# Changing a nanobody against a PIN-domain protein

The starting design was a 121-residue nanobody set against a PIN-domain nucleic acid-binding protein from Thermoprotei. Nothing was measured in a lab: every structure and outcome here is a computer prediction.

Target: MRVVVDASVVVKWAVPEPYSQEARKLRNDHLLGRVKAVAPPCLWLEVASALREYVIRGVLPNDKALTAAELLYQTEVEIEEVDPRQVLATALKHGVTTYDAAYVYLAEKHNTLLYTADEKLLKHPKARHIKDY

Starting nanobody: QVQLQESGGGLVQAGGSLRLSCTYSGQLSGFALIGWFRQAPGKERETVATILNYGGDPQYADAVKGRFTISRDNAKDTVYLEMNSLKPEDTAVYYCASTNGSGKYPGVSNWGQGTQVTVSS

Residues are numbered sequentially along each chain, without an antibody scheme.

In CDR1, the binder's F31 lay against target A14, R27, L71, L72 and T75, while its L33 rested on target N28, L31 and L32. From CDR2, L52 met target R27, Y54 met L71, and D57 formed salt bridges with R24 and R27.

CDR3 hydrogen-bonded to target E76 through S102, and to the backbones of T75 and L31 through G103 and G107, respectively. Framework T47 hydrogen-bonded to target R34. Each variant was built on, and compared with, the best design so far: the incumbent.

## F31E

F31E, in CDR1, was strongly disfavored by the calculation. Phenylalanine had covered a largely nonpolar patch including target A14, L71 and L72, and with glutamate the binder could not be placed reliably. Burying a charge there was probably too costly.

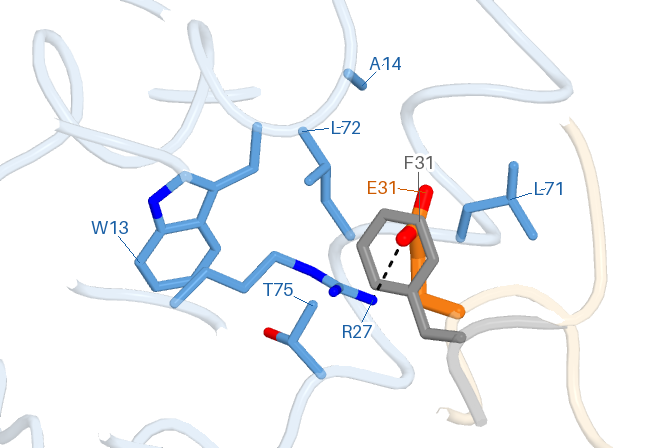
F31E near target A14, R27, L71 and T75, with the old side chain gray, the new one orange and target residues blue. These views use one predicted model apiece and draw its polar contacts as dashes; the text follows the consensus of the predictions, so the two can differ.

## T99I

In CDR3, T99I underperformed badly in silico. Threonine had only grazed target L31 and L32, yet isoleucine left no dependable model of the complex. Those light contacts don't explain the loss, though extra bulk may have disturbed the loop.

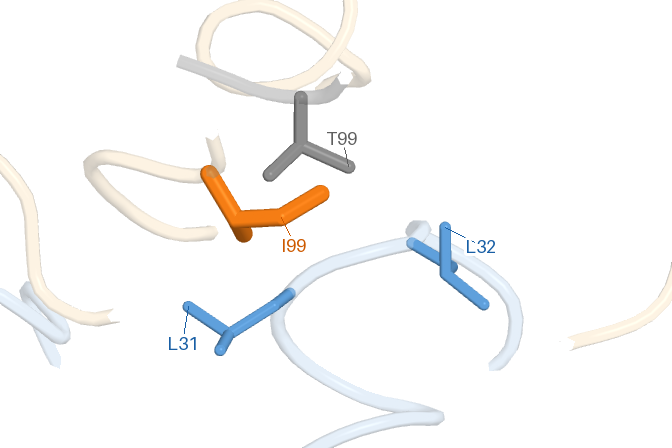
T99I beside target L31 and L32.

## G55D

The calculation favored G55D, which became the incumbent. This CDR2 glycine had made no consistent contact, whereas aspartate formed a salt bridge with target R24, and neighboring Y54 gained contact with target A14. A second acid near the target's arginines plausibly accounted for the gain.

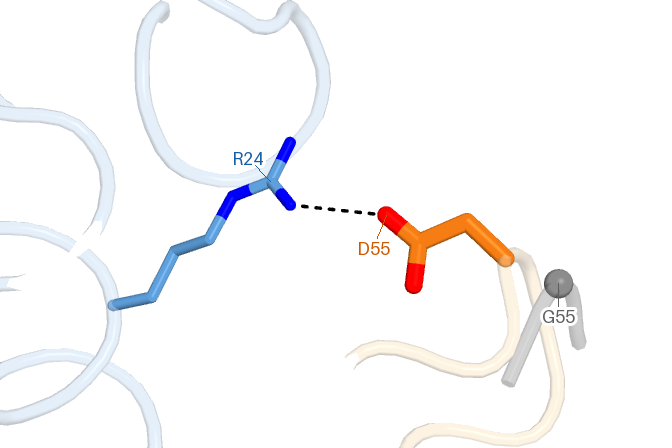
G55D with target R24.

## L33S + S102H

L33S + S102H was heavily disfavored, with no trustworthy placement of the binder. Leucine had nestled against target N28, L31 and L32, while S102 had by now only brushed L31 and the Q74 to E76 stretch. Losing the leucine's nonpolar surface is a reasonable suspect, but the changes were not separated.

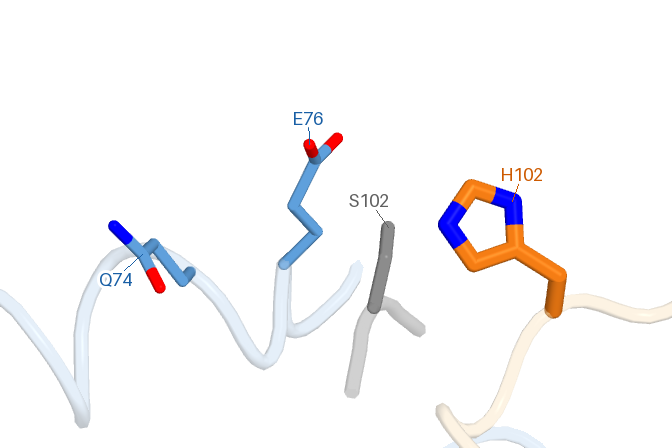
S102H near target Q74 and E76, with the variant laid onto the earlier design's pose.

## D55I + G101R

D55I + G101R underperformed by a wide margin. Isoleucine traded the salt bridge to target R24 for contact with A14, which binder Y54 stopped touching. In CDR3, G101 had skimmed target L31, Q74 and T75, and arginine found no regular partner. The lost charge pair may have mattered, though the arginine could share the blame.

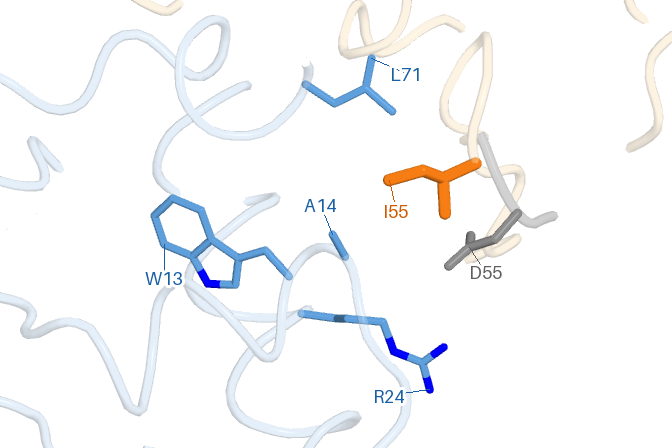
D55I among target W13, A14, R24 and L71.

## L33F

L33F was sharply disfavored by the calculation, and the binder's position became uncertain. Phenylalanine is hydrophobic like leucine, but its broad, rigid ring may not have fitted against target N28, L31 and L32.

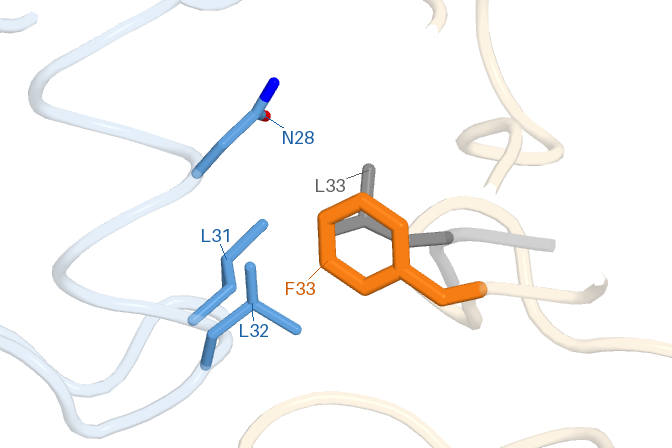
L33F facing target N28, L31 and L32.

## G103K

G103K underperformed the incumbent. The glycine's backbone bond to target T75 gave way to a backbone hydrogen bond and packing with E76, without a salt bridge. Elsewhere, binder F31 lost target W13, L52 lost R27 and Y54 lost A14. A side chain at this CDR3 position may have shifted the whole binder.

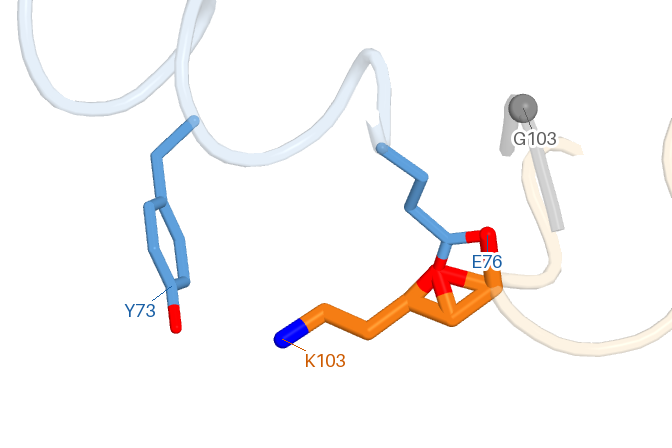
G103K near target Y73 and E76, with the old binder laid onto the new pose.

## G101V + G107K

The calculation disfavored G101V + G107K. Valine only brushed target Q74 and E76, and lysine lost the backbone bond that G107 had made with target L31. Binder Y105 and P106 gained contact with target K36 and H30, respectively, suggesting that CDR3 had rearranged without making up the loss.

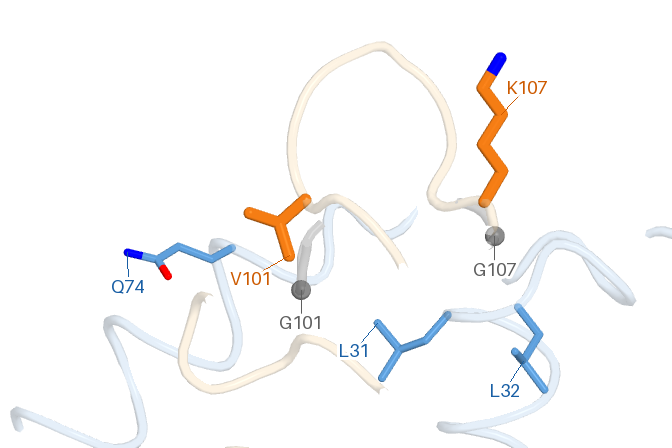
G107K and G101V with target L31, L32 and Q74.

## L33M

L33M fell far short of the incumbent in silico. Methionine still reached target N28 and L32 but lost L31, and binder F31 came away from target W13. Together with the phenylalanine result, this suggested that the site needed leucine's branched shape as well as its hydrophobicity.

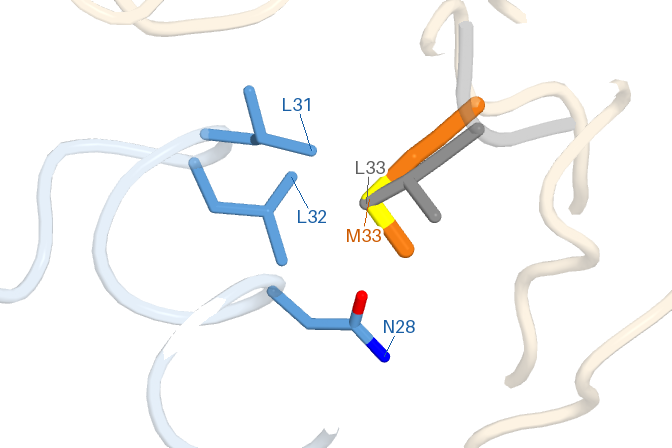
L33M against target N28, L31 and L32.

## F31M

F31M outperformed the incumbent and replaced it. Methionine kept target L71 and T75 while giving up W13, A14, R27 and L72. Binder Y54 moved from target A14 to T67, and S102 regained its hydrogen bond to E76. A flexible nonpolar chain may have let the surrounding loops settle better, despite touching less of the target itself.

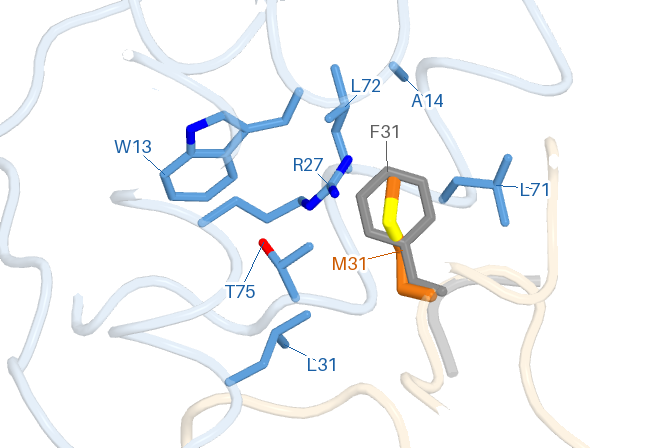
F31M among target W13, A14, R27, L31, L71, L72 and T75.

## D57Q

D57Q came out about level in the calculation, so the incumbent stayed. The salt bridges to target R24 and R27 disappeared, glutamine simply leaned against R24, and binder Y54 lost target T67. The contacts don't explain the tie, although nearby D55 may have supplied enough negative charge.

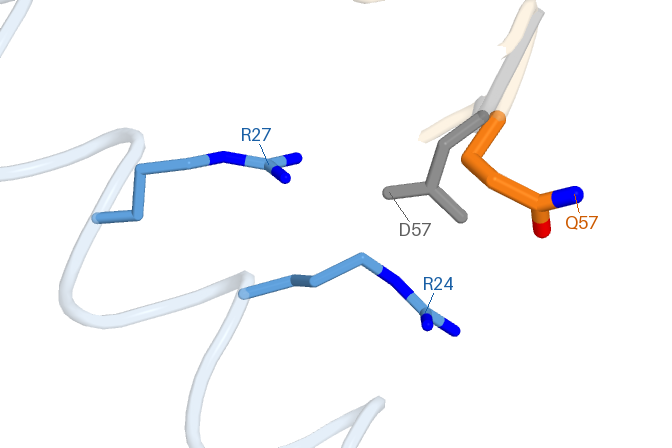
D57Q beside target R24 and R27.

## M31E

M31E was strongly disfavored. Methionine's contacts with target L71 and T75 gave way to a complex that could not be modelled with confidence. Glutamate is similar in length, so its charge was the likelier problem, as when it replaced phenylalanine.

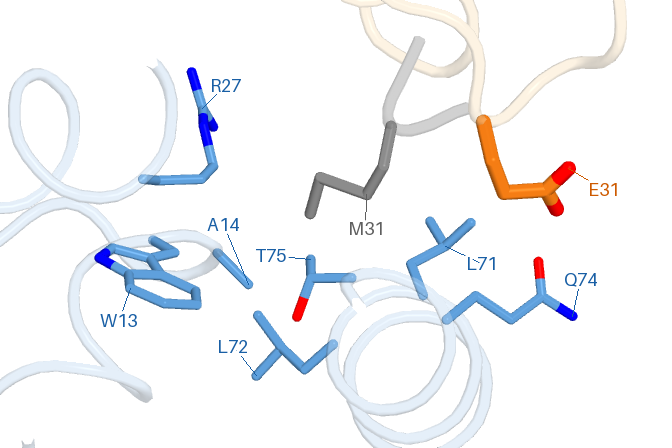
M31E near target W13, A14, R27, L71, L72, Q74 and T75.

## Y54E

Y54E underperformed in silico. Tyrosine had spanned target T67 and L71, while glutamate reached only L71. This part of CDR2 faced uncharged helix residues, which probably suited a ring better than an acid.

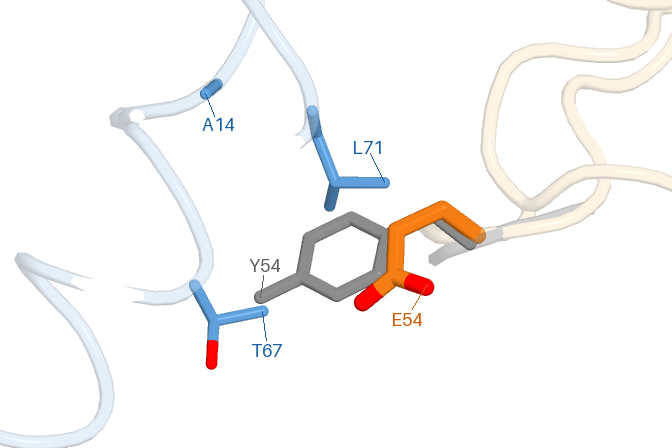
Y54E with target A14, T67 and L71.

## Y54S + G107A

Y54S + G107A was disfavored by the calculation. Serine lost target T67 and scarcely reached L71. Alanine lost the backbone bond to target L31, keeping only faint contact from L31 to G33. Either change could have been responsible, since each removed an interaction.

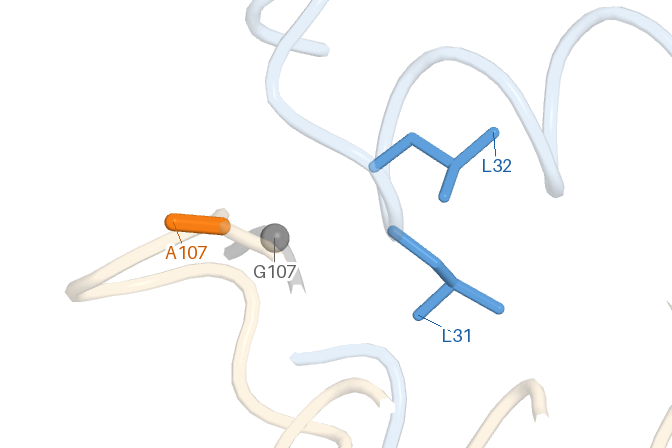
G107A next to target L31 and L32.

## L52F + K104L

The pair L52F + K104L underperformed the incumbent. In CDR2, phenylalanine kept leucine's contact with target R27 and added L31 and L71. In CDR3, leucine lay against target E76 as lysine had, and added a backbone hydrogen bond to it. These richer contacts don't explain the result, though crowding or the loss of a positive charge near E76 might.

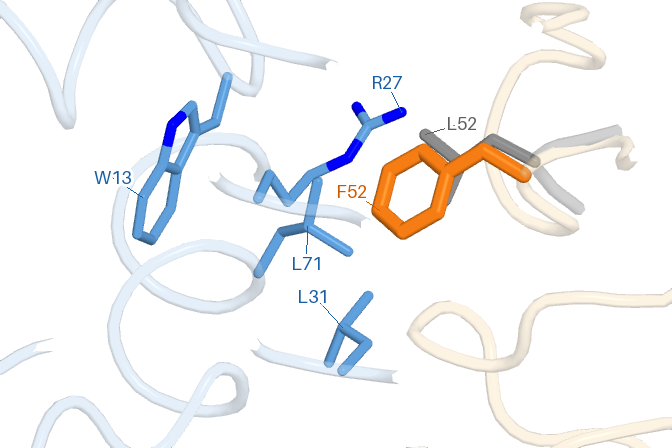
L52F among target W13, R27, L31 and L71.

## G30S + Y105G

G30S + Y105G was favored by the calculation and became the incumbent. In CDR1, serine lightly touched target Q74 as well as the L71 that glycine had grazed. In CDR3, Y105 had lacked a stable partner, whereas glycine hydrogen-bonded through its backbone to target E76.

Binder M31 gained target Q74, and Q59 engaged N28 and the backbone of R24. Meanwhile, binder L52 lost target R27, Y54 lost T67 and S102 lost its bond to E76. The interface seems to have resettled, and neither change can take the credit alone.

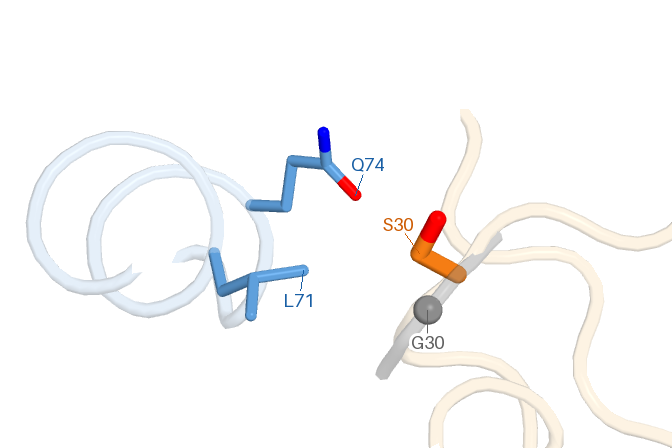
G30S near target L71 and Q74.

## The resulting design

That last variant was the best overall, carrying G30S + F31M + G55D + Y105G. It far outperformed the start in silico, and its interface was predicted with confidence.

Final nanobody: QVQLQESGGGLVQAGGSLRLSCTYSGQLSSMALIGWFRQAPGKERETVATILNYDGDPQYADAVKGRFTISRDNAKDTVYLEMNSLKPEDTAVYYCASTNGSGKGPGVSNWGQGTQVTVSS

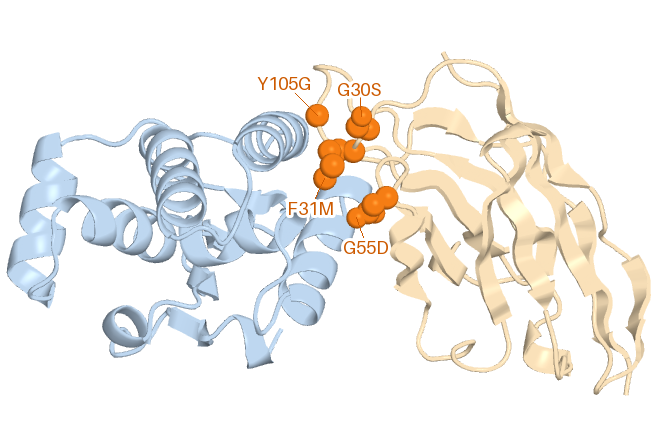
The final complex, with the target pale blue, the binder pale orange and side chains that differ from the start as orange spheres.

## What this target wants

The predictions favor nonpolar side chains of the right shape on the target's helices. Binder L33 covered target N28, L31 and L32, with F37 and T99 also against L32. Binder M31 lay against target L71, Q74 and T75, and Y54 also met L71. The calculation preferred leucine at 33, methionine over phenylalanine at 31, and tyrosine at 54.

Near target R24, R27 and N28, the predictions favor acidic or polar CDR2 residues. Aspartate at 55 helped when introduced, although its salt bridge was not among the final contacts. D57 paired with both arginines, yet glutamine served about as well. Q59 hydrogen-bonded to target N28 and the R24 backbone, and framework T47 kept its bond to R34.

In CDR3, they favor glycines that bond through the backbone: G103 and G105 to target E76, and G107 to target L31, with P106 resting on H30 and L31.

The changes to avoid, on these predictions, are glutamate at 31 or 54, phenylalanine or methionine at 33, isoleucine at 99 and lysine at 103. Replacing G101 or G107 also looks risky, though those changes were only tried alongside others.